Binding a helix and loop on ribosomal protein uS9

This site on small ribosomal subunit protein uS9 from Cytophaga hutchinsonii mixes nonpolar side chains with glutamates, lysines and an exposed loop. A binder has to cover the nonpolar surface while leaving the polar groups either in water or paired with suitable partners. The candidate here is a helical minibinder of 71 residues. All structures and binding effects described are model predictions, not experimental findings.

Target sequence: MEVLNAIGRRKTSVARVYLQSGKGSIVVNGLDFKTYFKTEPLQISVESPLNLVAEAGKYDINVNVQGGGVTGQAEAIRLGIARALVLVNSEFKSPLRKEGLMTRDSRMVERKKYGKRKARKRFQFSKR

Starting binder: ESELERRRRELEESMARRLGMESPEMREAIRHHLRESHLSASQIRSLARLSPRQQRTALRIMLRNYRRAQQ

Backbone model:
Amino acid sequence: MEVLNAIGRRKTSVARVYLQSGKGSIVVNGLDFKTYFKTEPLQISVESPLNLVAEAGKYDINVNVQGGGVTGQAEAIRLGIARALVLVNSEFKSPLRKEGLMTRDSRMVERKKYGKRKARKRFQFSKR
Amino acid sequence: ESELERRRRELEESMARRLGMESPEMREAIRHHLRESHLSASQIRSLARLSPRQQRTALRIMLRNYRRAQQ
């Protein structure tokens, strides 16, 4: 299995995730993820996409993360791992999205829709 | 019996009980998953702490994988 690369972003945090077949290690910025993230809720957050799709223990994951606080970084990593899992098997996309672990929502895209303001606040189409 | 084996058995029982089912195929799917995965005791605990809805999602995927492996 080749190394799969994905990026997760949350607030100002950017996580670059590199995933390959392995035995379940997760390394963040050179440290085991349980050493990097000190609290159990953050550790659970990082692991959650793997647990949800029953893929824990199958990969070695290396993460380079920068920016933001620890919560934003954990969420960016979670998204990056979720995206990498979809590259492994596209069937994982639906369950990951339903559980909110894959937030490729239109909210980020909505900023590019400033032209929507010309849509007149509402509909102005015929009333008949 | 090792602590790892005990946690594996506890996970199997917990998931079966939470879902209100004791299908032999479902138990085999969980066992198959645990055999193929190199889960630490910590990782097994993390699976056991999923919500019931999340456990149903994971179990459905385990069952699909098990059925594919039986071809």

At the start, the binder's third and fourth helices lie against target N51 through A54, and binder R53 and R64 form salt bridges with target E99 and E91. Every swap is in the binder. Each design is made from and compared with the reference, the best design so far, which is initially the starting binder.

1. S37R/I61F makes predicted binding much stronger. In helix 2, where serine only grazes the target loop, arginine hydrogen-bonds to the backbone of target A54 and A56 and pairs with E55, despite the like charge of K58 nearby. In helix 4, phenylalanine keeps isoleucine's contact with target V53 and extends to F92 and P95, plausibly burying more nonpolar surface. Either swap or both may be responsible, and this design becomes the reference.

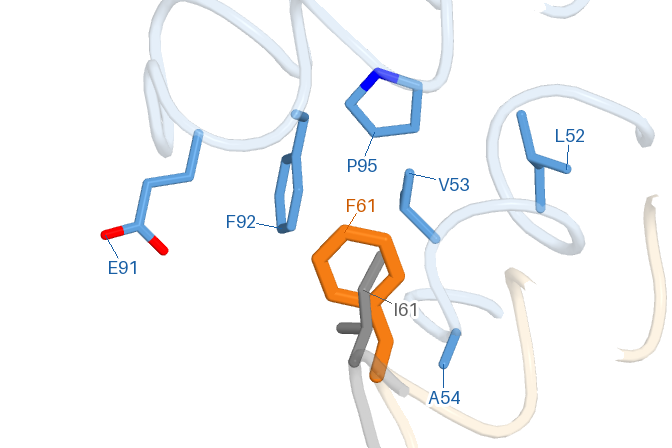
I61F, with the old side chain in gray, the new one in orange and target residues, including V53, F92 and P95, in blue. The close-ups each come from a single predicted structure, whose polar contacts are dashed; the text counts only contacts that most of the models share.

2. With R37F/R64K, predicted binding is weaker. Phenylalanine rests against target K58, but its ring can neither donate hydrogen bonds to the loop nor pair with E55. Lysine at binder position 64 preserves the salt bridge to target E91, so the lost arginine at 37 is the likelier cause. The reference stands.

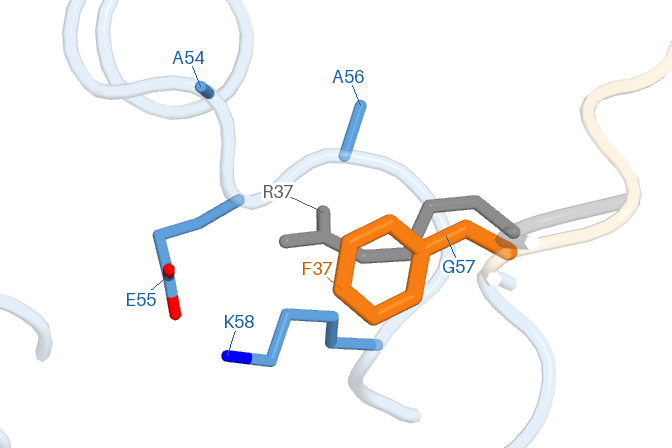
R37F beside the target loop from A54 to K58.

3. Predicted binding weakens with L50M/F61M. Methionine at binder loop position 50 touches target L52 as well as N51. At 61, methionine still meets target V53 and F92 but misses P95, suggesting that a flexible chain covers this patch less well than a ring. The backbone hydrogen bond from binder A58 to target L52 also disappears. Neither swap is kept.

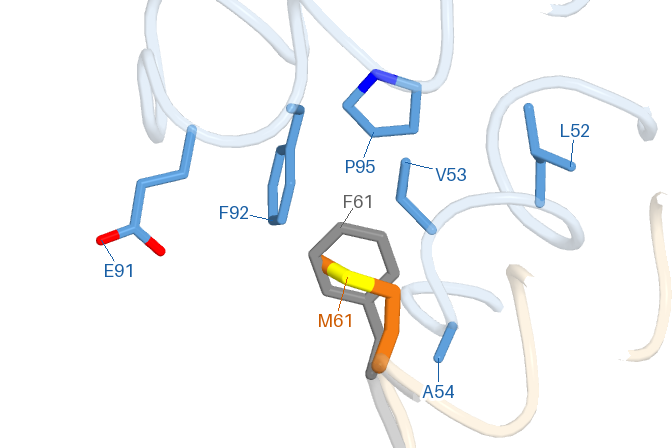
F61M with target V53, F92 and P95.

4. L47Q/F61M gives weaker predicted binding. Glutamine in helix 3 retains leucine's contact with target N51 and adds a hydrogen bond to its backbone. However, methionine again gives up target P95, and binder A58 again loses its bond to target L52. The repetition points toward F61M, although that swap is never made alone. The reference is unchanged.

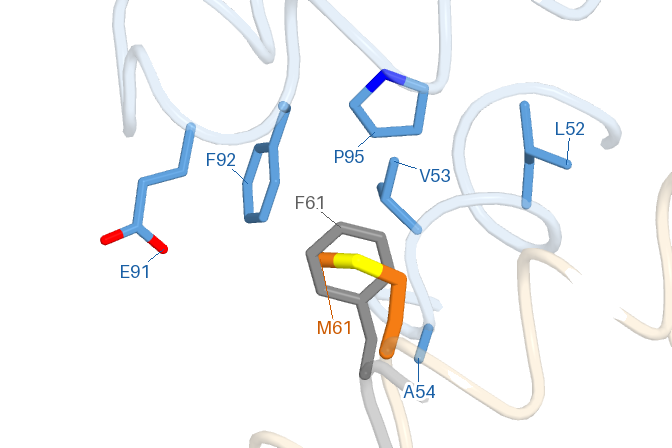
F61M among target L52, V53, F92 and P95.

5. L11F/L39A/T57I leaves predicted binding about the same. Position 11 in helix 1 makes no lasting target contact in either form. Shortening binder L39 removes its contact with target A56, while isoleucine at 57 touches target E99 in addition to L52. Salt bridges to target E55 and E40 also lapse. These effects may be small or may cancel, and the swaps are not carried forward.

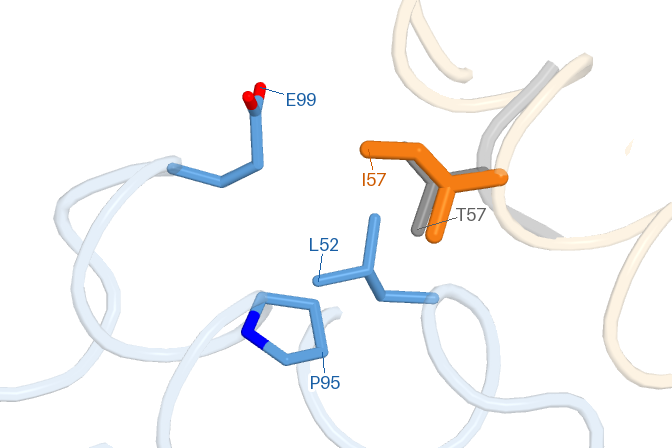
T57I with target L52, P95 and E99.

6. For R37S/R49Y/A58P, predicted binding is much weaker. The binder has no reliable placement, so its new contacts are unknown. The swaps remove the arginine that holds the target loop and another beside target E40 and I44. Proline may also distort helix 4 just where its backbone bonds to target L52. The causes cannot be separated, and the reference stays.

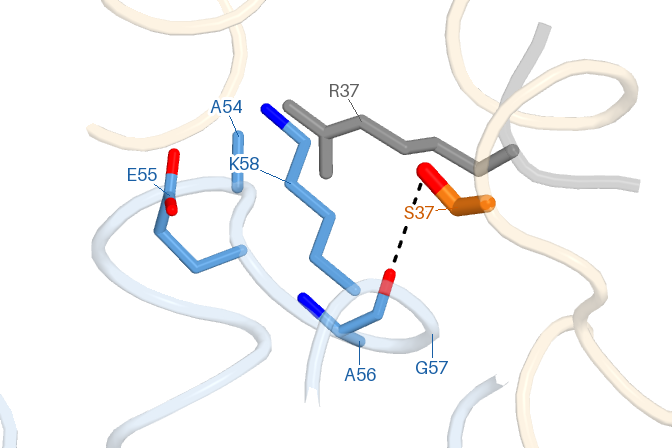
R37S with target residues A54 through K58.

7. H33W/R49S/A58K/M62V weakens predicted binding greatly. In the reference, binder H33 and, marginally, M62 touch target A54, R49 pairs with target E40, and A58 sits against target L52. Tryptophan or lysine could crowd these close approaches, and valine suits helices poorly, but the modelled complex is too uncertain to show what happens. All four swaps are dropped.

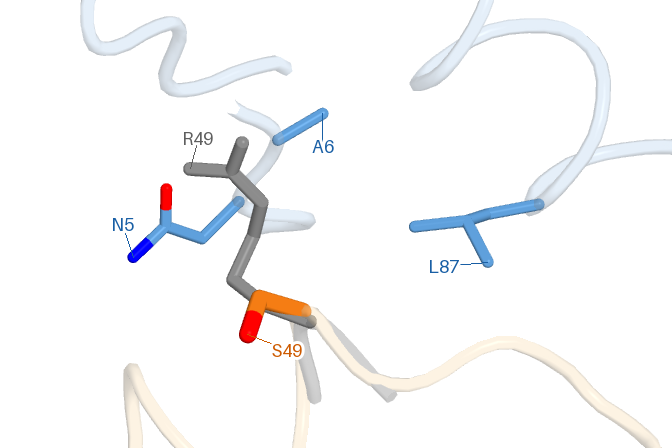
R49S, with the old binder laid onto the new pose, near target N5, A6 and L87.

8. Predicted binding is much weaker after E36Q/R37S/N65Q. Serine at 37 makes none of arginine's contacts with the target loop, and position 36 stays uninvolved. Glutamine at 65 gains a hydrogen bond to target E91, but the binder shifts, and its H33, L39 and S42 lose their partners. This suggests that R37 helps fix the binder's position. The reference is retained.

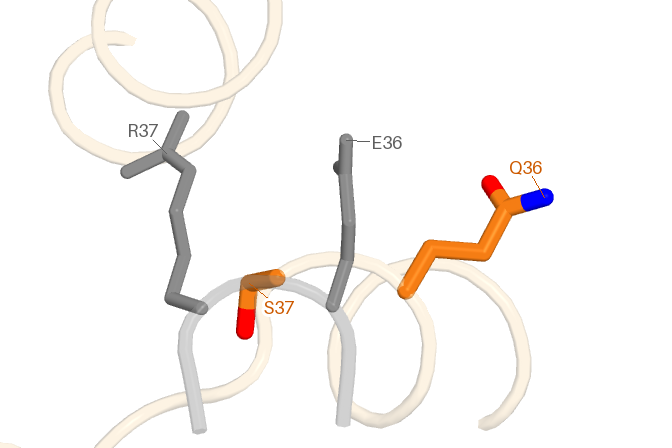
R37S and E36Q, with the old binder laid onto the new pose and no target residue close enough to draw.

9. L39V/Q43Y/Q54R yields much weaker predicted binding. Beforehand, binder L39 touches target A56, Q43 only skirts the surface, and Q54 lies on target L52 while hydrogen-bonding to E99. Arginine might seem a natural partner for that glutamate, but no dependable arrangement emerges, and the contacts cannot explain the loss. The swaps are discarded.

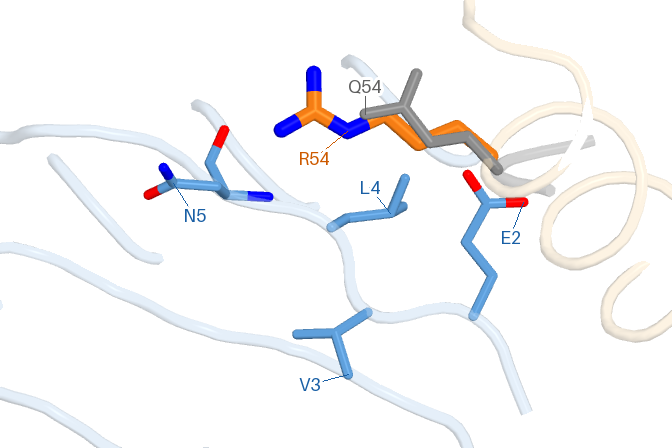
Q54R, with the old binder laid onto the new pose, near target E2, V3, L4 and N5.

10. With R45Q/S46M/T57L/A58T, predicted binding is far weaker. Helix 3 loses the salt bridge from position 45 to target E40 and the hydrogen bond from 46 to target E47, with methionine lying instead against target I44, S48 and N51. In helix 4, both new residues still meet target L52, and leucine reaches P95. The added packing apparently fails to repay the disturbed polar contacts. The reference holds.

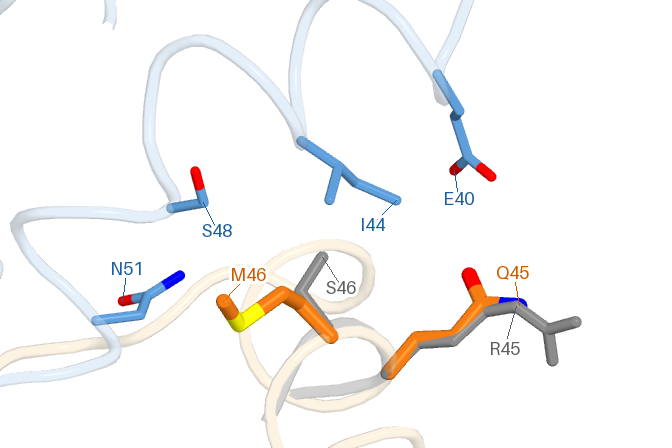
S46M and R45Q, with the old binder laid onto the new pose, beside target E40, I44, S48 and N51.

11. R8Y/A41P/R49A strengthens predicted binding. Alanine at 49 gives up the salt bridge to target E40 but still touches I44, and binder S46 gains packing against target E47. Positions 8 and 41 make no steady target contact. Proline may stabilize the start of helix 3, or alanine may let it settle closer, but the contacts alone do not explain the gain. This design becomes the reference.

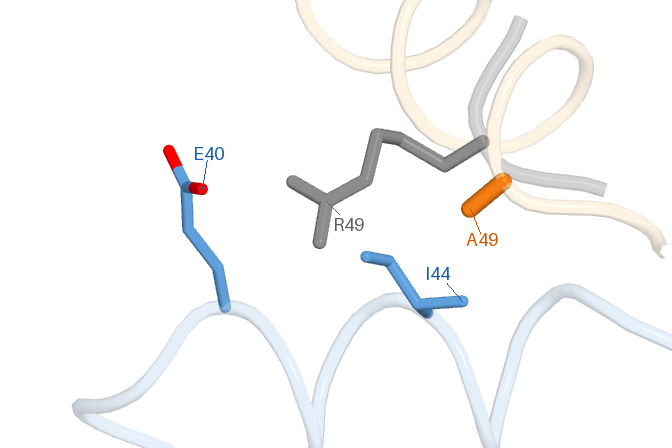
R49A with target E40 and I44.

12. Predicted binding is slightly stronger with M26E/Q55L/T57I/R68E. Only position 57 steadily touches the target, where isoleucine keeps threonine's contact with target L52 and adds E99. The same swap appears in design 5 without a net gain, so the three swaps outside the contact surface may also contribute. All four pass into the new reference.

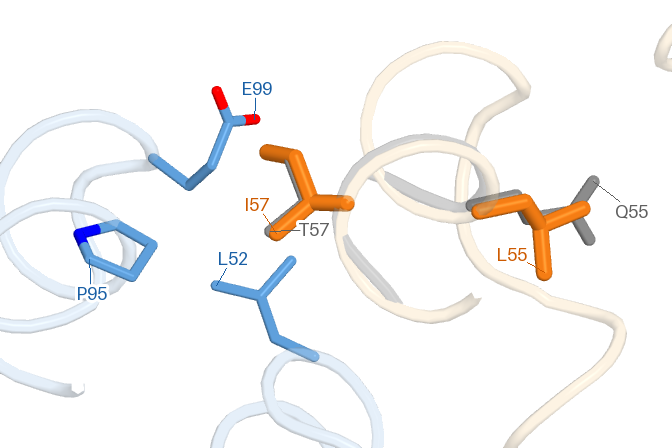
T57I and Q55L with target L52, P95 and E99.

13. R37K/S46Y makes predicted binding much weaker. Lysine preserves the charge but keeps only the hydrogen bond to the backbone of target A56, probably because it lacks arginine's broad array of donors. Tyrosine at 46 trades the hydrogen bond to target E47 for packing against I44, S48 and N51, much as methionine does in design 10. Either change could be costly, and neither is kept.

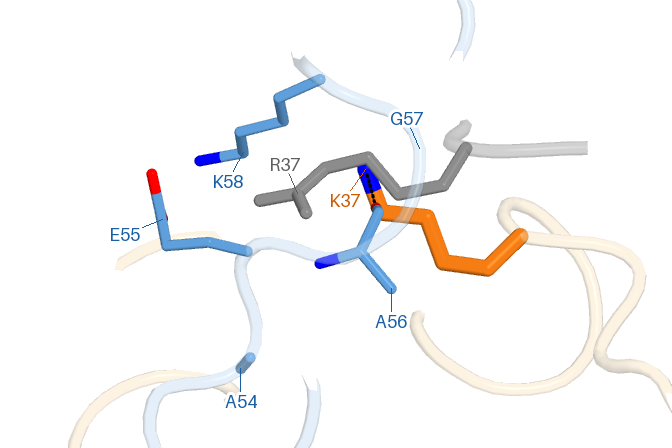
R37K beside target A54, E55, A56, G57 and K58.

14. H33M/A49F/R53K results in weaker predicted binding. Methionine still touches target A54, lysine still pairs with target E99, and phenylalanine meets target E40 as well as I44. Elsewhere, binder S46 and A58 lose their packing against target E47 and L52. The rigid ring may hold the surfaces slightly apart, though no single cause is evident. The reference remains.

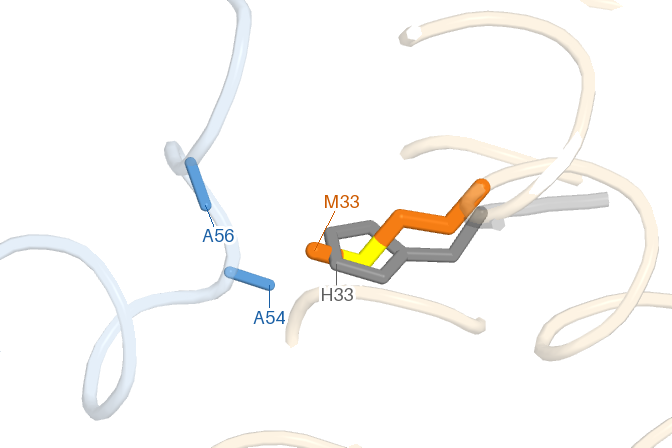
H33M with target A54 and A56.

15. For L39F/Q43N/R53H/F61M, predicted binding is far weaker. The complex cannot be modelled with confidence, leaving only the old contacts as a guide. Histidine, short and mostly neutral, is unlikely to replace arginine's salt bridge to target E99, and methionine removes the ring against target V53, F92 and P95. The swaps at 39, beside target A56, and at peripheral position 43 have unknown effects. The design is set aside.

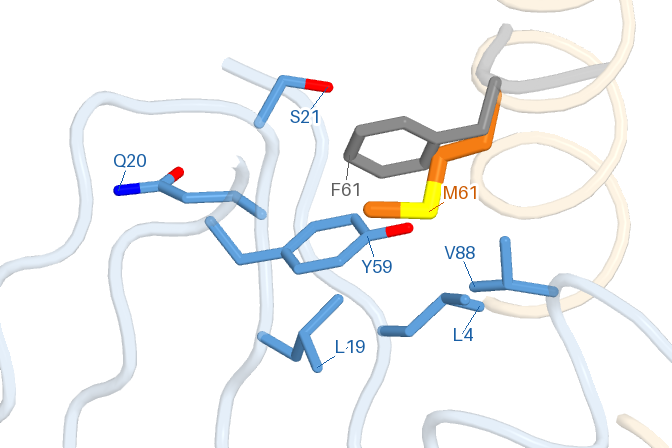
F61M, with the old binder laid onto the new pose, near target L4, L19, Y59 and V88.

The best design overall is design 12, which carries R8Y/M26E/S37R/A41P/R49A/Q55L/T57I/I61F/R68E. Its interface is modelled with confidence, and its predicted binding is much stronger than that of the starting binder.

Final binder: ESELERRYRELEESMARRLGMESPEEREAIRHHLRERHLSPSQIRSLAALSPRQLRIALRFMLRNYREAQQ

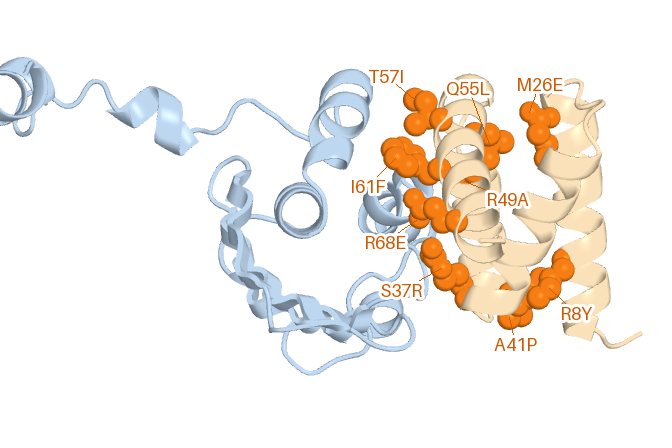
The final complex, with the target in pale blue, the binder in pale orange and side chains that differ from the start as orange spheres.

The predictions favor arginine at binder position 37, bonding to the backbone of target A54 and A56, and phenylalanine at 61, spanning target V53, F92 and P95. Between them, nonpolar binder L47, L50 and I57 cover target N51 and L52, with the small A58 close to the target backbone. Helix 3 fares best with a small hydrogen-bonding residue at 46 facing target E47, and alanine suffices at 49. Around this core, binder S42 pairs with target K34, R45 with E40, R53 and Q54 with E99, and R64 with E91.

The predictions disfavor designs that replace R37, even with lysine, exchange F61 for methionine, put a bulky residue at 46 or replace the alanine at 58. Because every design combines several swaps, these preferences are inferences from recurring patterns.